Client: What is the target, and where is the site?

Consultant: It is large ribosomal subunit protein bL9 from the Parcubacteria group, possibly just one domain. The site spans a glutamate-rich helix and nearby strands and loops.

Client: Here is the target sequence: MKVILLKNVSNLGEENEIKEVAMGYARNFLFPQNLAIEATPQALAQLEEKKAKQEKEAEADLAAAEALAQKIDGESFEIKVKASGAGTLYAAIAPAKIVSILKAKGFSVRPNQIILKTAMKEVGEYEALIQLDHGLEAKVTLIVSTE

The starting 72-residue minibinder is: QKQRVRFKDGSELVVDKRKERYIELDFRSGKLEKRYLIKKKKSLRLRLPGGIEVFVRVDKNRNLTIEILKEQ

Predicted structure:
């Protein structure tokens, strides 16, 4: 009989796959444990609708991530902080500060998305890499100057 | 029949779905799962949880190549 898998089943298949199985295996193992349902015409139609919806959502998710990457990439942001007369900052600029600057410009990112090559301990220019969804990345320039 | 890459820390990256415009990769590490949607036309560096980095590309024979660049 044909079944639709509701979960991954070792040595049988993955979630949402259609498999031909022995009737006893389905009735005594798969159905009682909610691992599969019978592949009726109605169940198959609902599976296709679910797949179409999931695909549409995935495409929208990827498009949104791409749009954000394009919007951020190549942007420059100024960070004004207190420094000594020699241009040394009293404390290195943490990713949380960079998040705050980006948020003020309309970019919502988390501190763990910020990759810095070197500690930002002096006035000057720095390049930061912003990790975005789906392996996308954007480069920004951070200009550190005195208040 | 899904392509998999297993890492030294016991985590894995699974090629879950191949769609017309993207490939869905699923990263699994214990209870952690994270989905990555990769466009077929380009290669990219993917930074995974646990300090793992891979290079992902589609070759001319339509095979997905996943190279491990860094593991902790």
């Amino acid at each position: 009989m044909k079944v639709i898998l509701l979960k991954n089943v070792s040595n049988l298949g993955e979630e949402n796959e259609i498999k031909e199985v022995a009737m006893g295996y389905a009735r005594n193992f798969l159905f009682p444990q909610n691992l599969a349902i019978e592949a009726t015409p109605q169940a198959l139609a609902q599976l296709e609708e679910k797949k179409a919806k999931q695909e549409k959502e995935a495409e929208a998710d990827l498009a949104a991530a791409e749009a954000l990457a394009q919007k951020i990439d190549g942007e420059s942001f100024e960070i004004k902080v207190k420094a000594s007369g020699a241009g040394t900052l009293y404390a290195a600029i943490a990713p949380a500060k960079i998040v705050s600057i980006l948020k003020a410009k309309g970019f919502s990112v988390r501190p763990n998305q910020i990759i810095l090559k070197t500690a930002m301990k002096e006035v000057g220019e720095y390049e930061a890499l912003i990790q975005l969804d789906h392996g996308l990345e954007a480069k920004v320039t951070l200009i550190v100057s005195t208040e | 029949q899904k392509q998999r890459v297993r890492f030294k820390d016991g985590s894995e990256l699974v090629v879950d779905k191949r769609k017309e415009r993207y490939i869905e990769l699923d990263f699994r590490s214990g209870k952690l799962e994270k989905r990555y949607l990769i466009k077929k036309k380009k290669s990219l560096r993917l930074r995974l949880p646990g300090g793992i980095e891979v290079f992902v590309r589609v070759d001319k024979n339509r095979n997905l190549t996943i190279e491990i660049l860094k593991e902790q």

How do they meet?

Consultant: Binder Y22 and L37 lie against the target helix around A58, and L37 also makes a backbone hydrogen bond to target H134. Binder K2, R35, K39 and R47 form salt bridges with target E14, D61, E66 and E137, respectively. All structures and outcomes here are computed predictions of the interface, not measurements.

Client: What do R28L, Y36T and L37N do to the binder?

Consultant: They underperform badly in silico, with no reliable placement. In strand 4, Y36 rests on target H134, and L37 on A58, L62 and H134; R28, in strand 3, has no stable contact. Polar asparagine probably suits L37's largely nonpolar patch poorly.

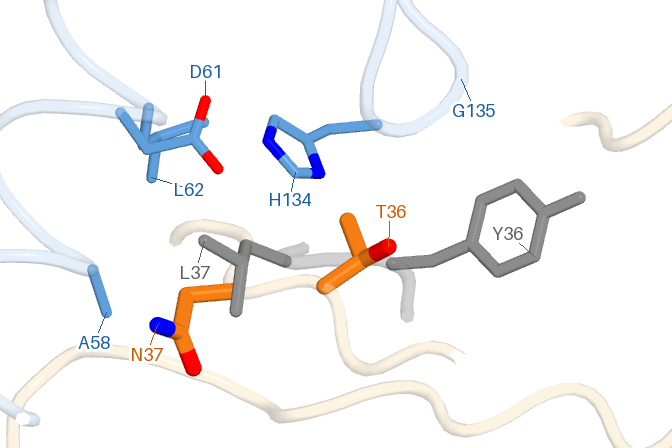
L37N and Y36T near target A58, L62 and H134, with old side chains gray, new ones orange and target residues blue. The close-ups each come from a single predicted structure, whose polar contacts are dashed; some don't hold up in repeat predictions, and the text doesn't count them.

Client: How about K2R, L37F, I38L and L44F?

Consultant: Predicted binding is sharply reduced, and the pose is uncertain. K2R retains the charge facing target E14, and I38 only grazes target H134. The phenylalanines may crowd the target helix at position 37 and target G135 at position 44, in strand 5.

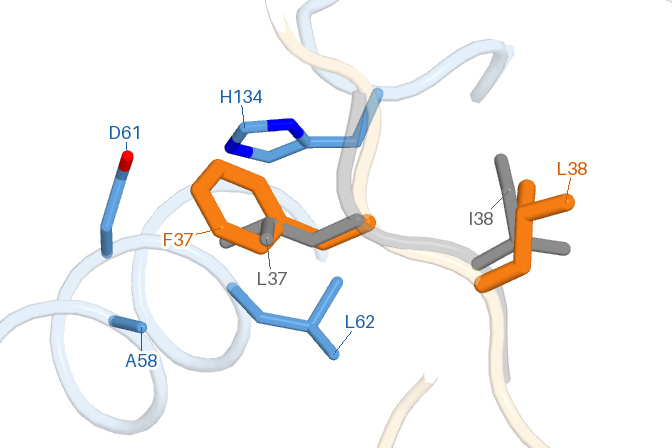
L37F and I38L beside target A58, L62 and H134.

Client: And K19A with E20K?

Consultant: This pair outperforms the start by a wide margin in silico and becomes the incumbent. A19, in strand 2, settles against target E55, which lysine only brushed. The loop substitution E20K plausibly helps by replacing an acid near an acidic helix, though it scarcely reaches E55. Binder Y22 also gains contact with E55.

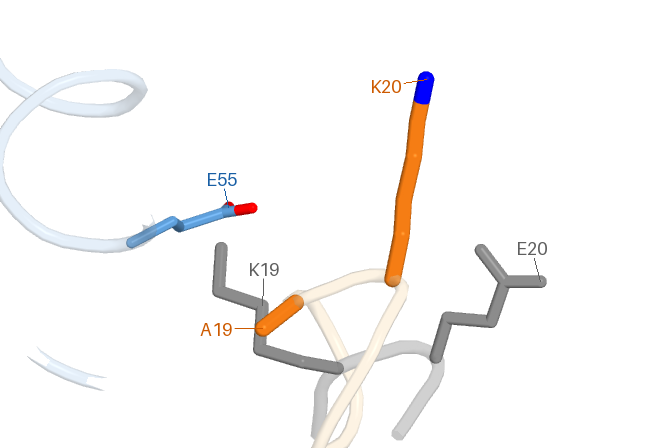
K19A and E20K near target E55.

Client: What about R45Q and L46S in strand 5?

Consultant: They are far inferior by the score. Q45 loses a faint contact with target G135, and S46 one with target H134. Binder R21 and L44 also stop packing on target E59 and L136, so the cost may be indirect, perhaps through a less well supported strand.

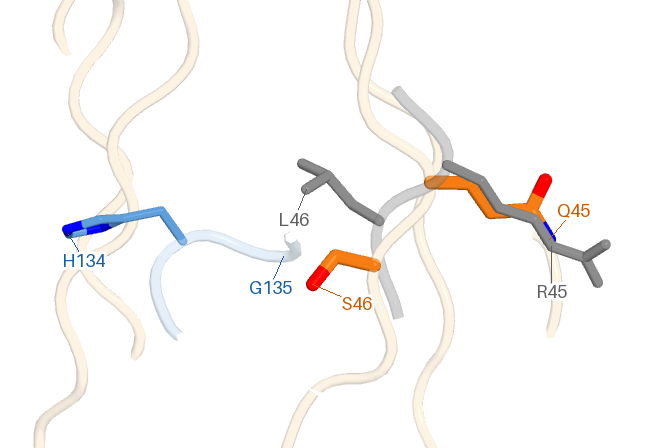
L46S and R45Q near target H134 and G135.

Client: Suppose we combine A19S and L44F?

Consultant: That is expected to hurt greatly, and no dependable complex emerges. Serine adds polarity where A19 meets target E55, while phenylalanine adds bulk where L44 meets target G135 and L136. L44F recurs from trial 2, making it a suspect, though it is never isolated.

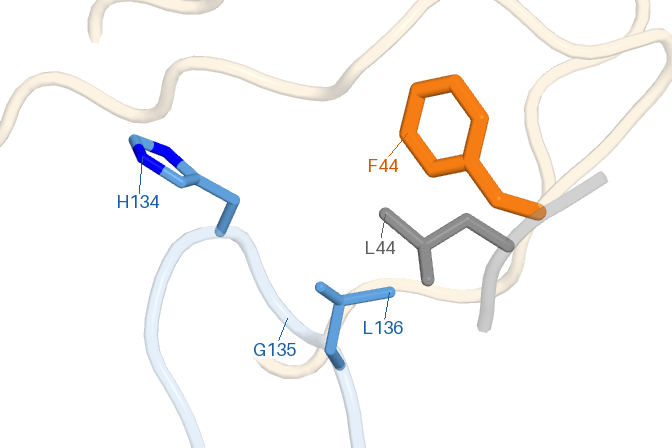
L44F beside target H134, G135 and L136.

Client: What happens with Y22F, R35Y and K39R?

Consultant: Predicted binding falls steeply, without a trustworthy pose. Y22, in strand 3, covers target E55 and A58, and the loop residue K39 pairs with target E66. Both substitutions are conservative, whereas R35Y strips a positive charge from strand 4 near the acidic helix.

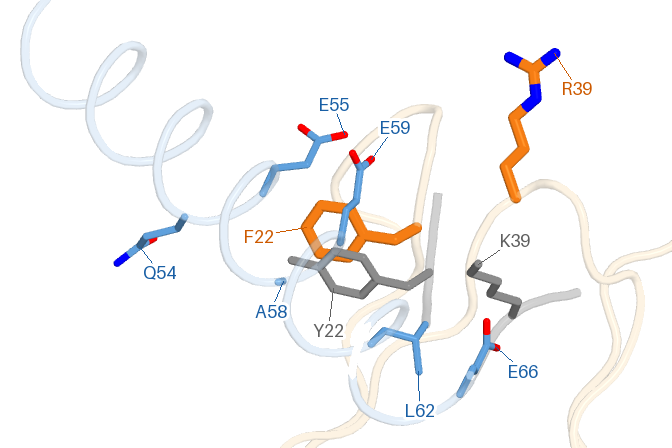
Y22F and K39R facing target E55, A58, L62 and E66.

Client: How do K2R, L37I, K39A and L46F fare?

Consultant: They underperform heavily in silico. The binder shifts: I37 keeps its backbone bond to target H134 but leaves L62, and A39 trades the salt bridge with target E66 for a backbone bond to H134. F46 has no stable contact. R2 gains target E17, but binder A19 and Y22 lose target E55.

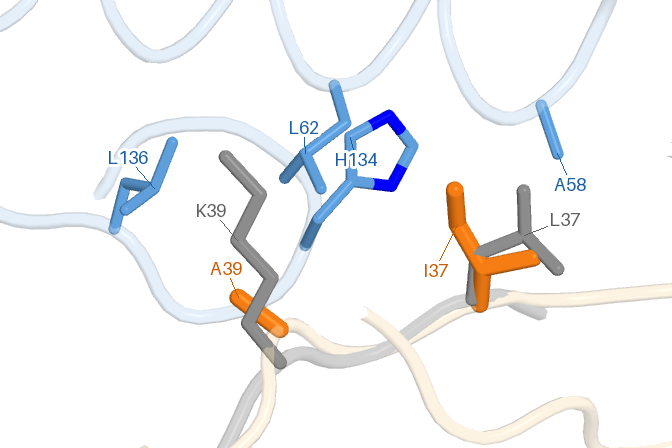
L37I and K39A near target A58, L62 and H134.

Client: And K2R, R21N, Y22F and L44A?

Consultant: Predicted binding is essentially unchanged, so the incumbent stays. F22 leaves target E55 but adds E59 and L62, and R2 still pairs with target E14. The loop residue N21 gives up a salt bridge to E59, and A44 keeps target G135 but loses L136. Gains and losses may cancel.

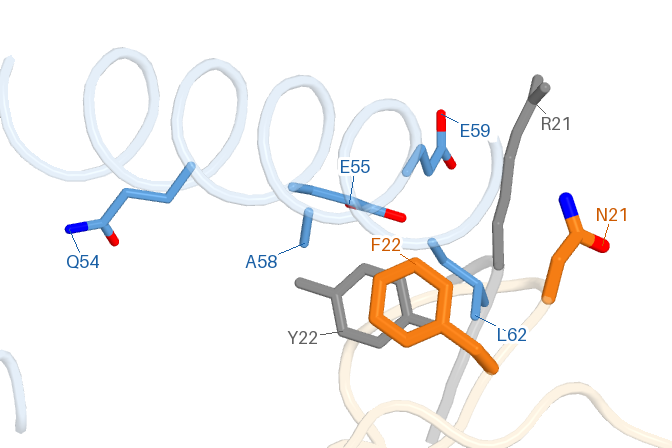
Y22F and R21N near target A58, E59 and L62.

Client: What of K2H, Y36N, L37H and L44H?

Consultant: By the score they are much inferior, and the binder finds no convincing position. Mostly neutral histidine is a weak replacement for the lysine facing target E14. The other substitutions put polar groups where hydrophobic side chains meet target L62, H134 and L136.

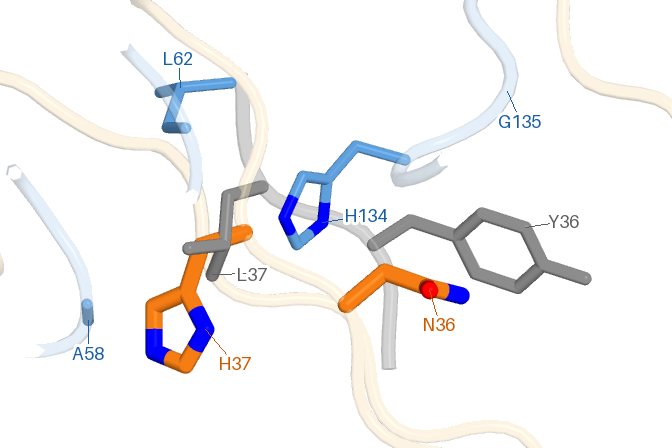
L37H and Y36N beside target A58, L62 and H134.

Client: How about R4Y, R35I, L37Y and K39Y?

Consultant: These are expected to hurt severely, leaving the pose unresolved. R4, in strand 1, and K39 lose the charges that pair with target E14 and E66, and R35I removes another. Tyrosine may also be too large for L37's place against the target helix.

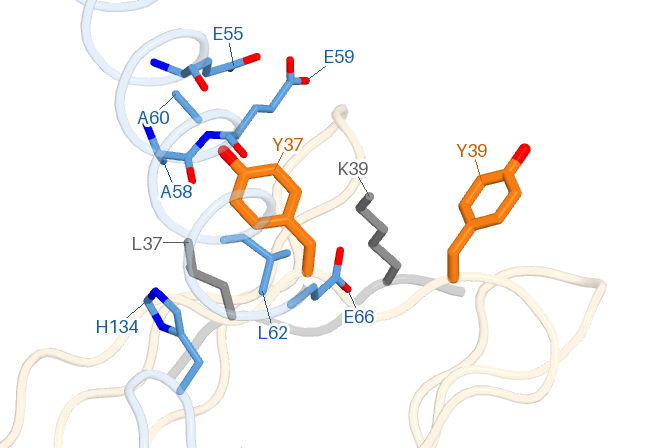
L37Y and K39Y near target A58, L62, E66 and H134.

Client: What about K2H, R21K, R35H and L44N?

Consultant: The variant underperforms the incumbent by far in silico. H2 and K21 lose the salt bridges to target E14 and E59, N44 comes away from target G135 and L136, and H35 only skims target H134. The cost is probably shared.

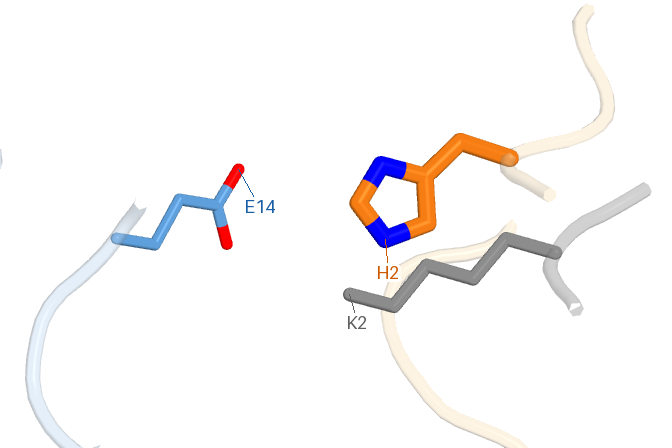
K2H beside target E14.

Client: And R21N, Y22F and K39R?

Consultant: Predicted binding is improved, making this the incumbent. F22 lies across target A58, E59 and L62. N21 lets go of its salt bridge to E59, but R39 bridges both E59 and E66, as arginine's broad charged tip allows. Binder R35 pairs with target D61. This casts suspicion on R35Y in trial 6, although position 21 differs too.

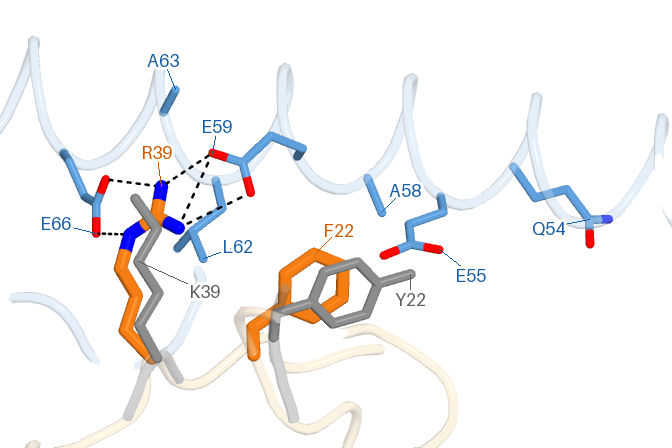
Y22F and K39R against target A58, E59, L62 and E66.

Client: What do D16Q, K40P, K42R and L44A give?

Consultant: They are superior by the score and are carried forward. Q16 removes a strand 2 acid and just reaches target E14, while A44 keeps the contact with target G135. P40, in a loop, and R42, in strand 5, make no stable contact. Binder F22 gains target E55, and R47 gains target Q131, but the contacts single out no substitution as the cause.

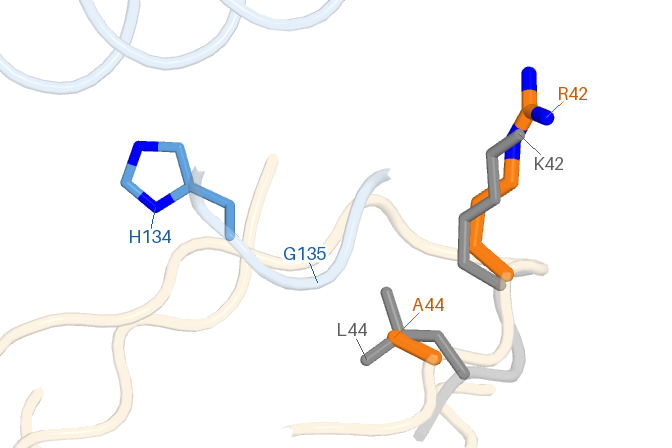
L44A and K42R near target H134 and G135.

Client: How do K2S, F22M, Y36W and R39K compare?

Consultant: Predicted binding is greatly reduced, with no credible placement. Serine cannot replace K2's salt bridges to target E14 and E17, and tryptophan adds bulk near target H134. Methionine and lysine may cover the target helix less well than F22 and R39.

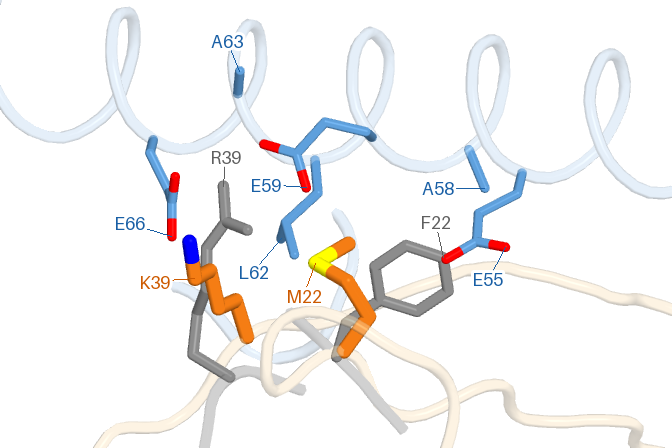
R39K and F22M facing target A58, E59, L62 and E66.

Client: And Q16H, F22P, Y36D and R45E?

Consultant: They are expected to hurt considerably, and the pose is indeterminate. Proline removes the ring lying on the target helix and may distort strand 3. The other replaced residues touch the target only lightly, but D36 and E45 bring negative charge toward an acidic partner.

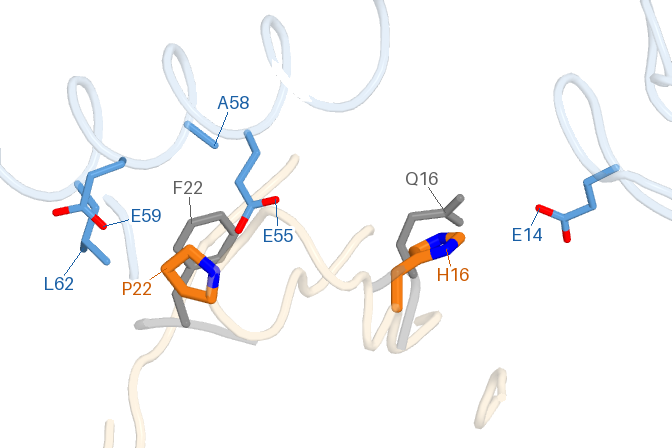
F22P and Q16H near target E14, A58 and L62.

Client: What about F22L, R28S and R39N?

Consultant: In silico, they underperform by a large margin. L22 retains only target A58, S28 loses a salt bridge to target E14, and N39 loses those to target E59 and E66. Smaller, uncharged side chains apparently cannot span this surface.

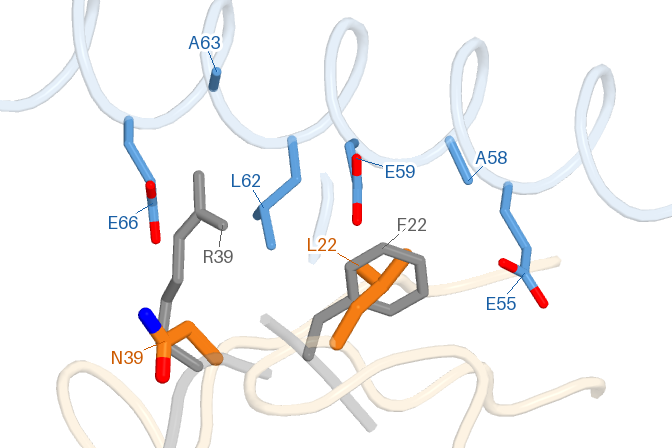
F22L and R39N near target A58, E59, L62 and E66.

Client: Which design comes out on top?

Consultant: The trial 13 design, predicted to bind far better than the start, with a confidently modelled interface. It carries D16Q, K19A, E20K, R21N, Y22F, K39R, K40P, K42R and L44A: QKQRVRFKDGSELVVQKRAKNFIELDFRSGKLEKRYLIRPKRSARLRLPGGIEVFVRVDKNRNLTIEILKEQ

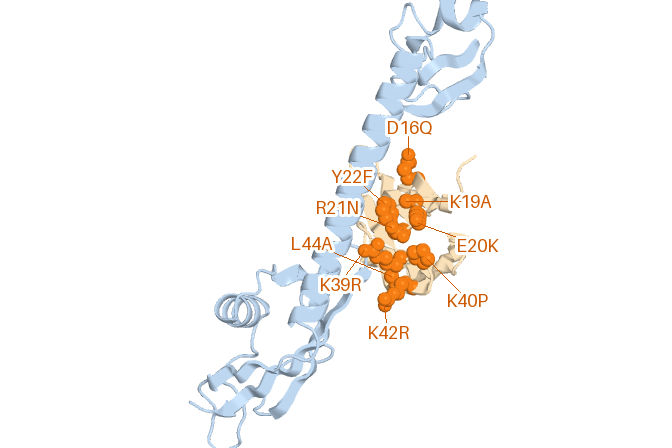
The final complex, with the target pale blue, the binder pale orange and side chains differing from the start as orange spheres.

Client: So what does this target want from a binder?

Consultant: The predictions favor a hydrophobic center ringed by positive charge. Binder L37 meets target A58, L62 and H134, with a backbone bond to H134, and an aromatic ring at 22 covers the helix. Alanine fits at 19 and suffices at 44.

Around these, they favor binder R39 facing target E59 and E66, R35 facing D61, R47 facing E137, K17 facing E55, and K2, R4 and R28 facing E14.

They disfavor replacing L37, losing the ring at 22, bulky or polar residues at 44, and stripping away those positive charges or adding acids. Because substitutions always come in groups, each individual preference remains an inference.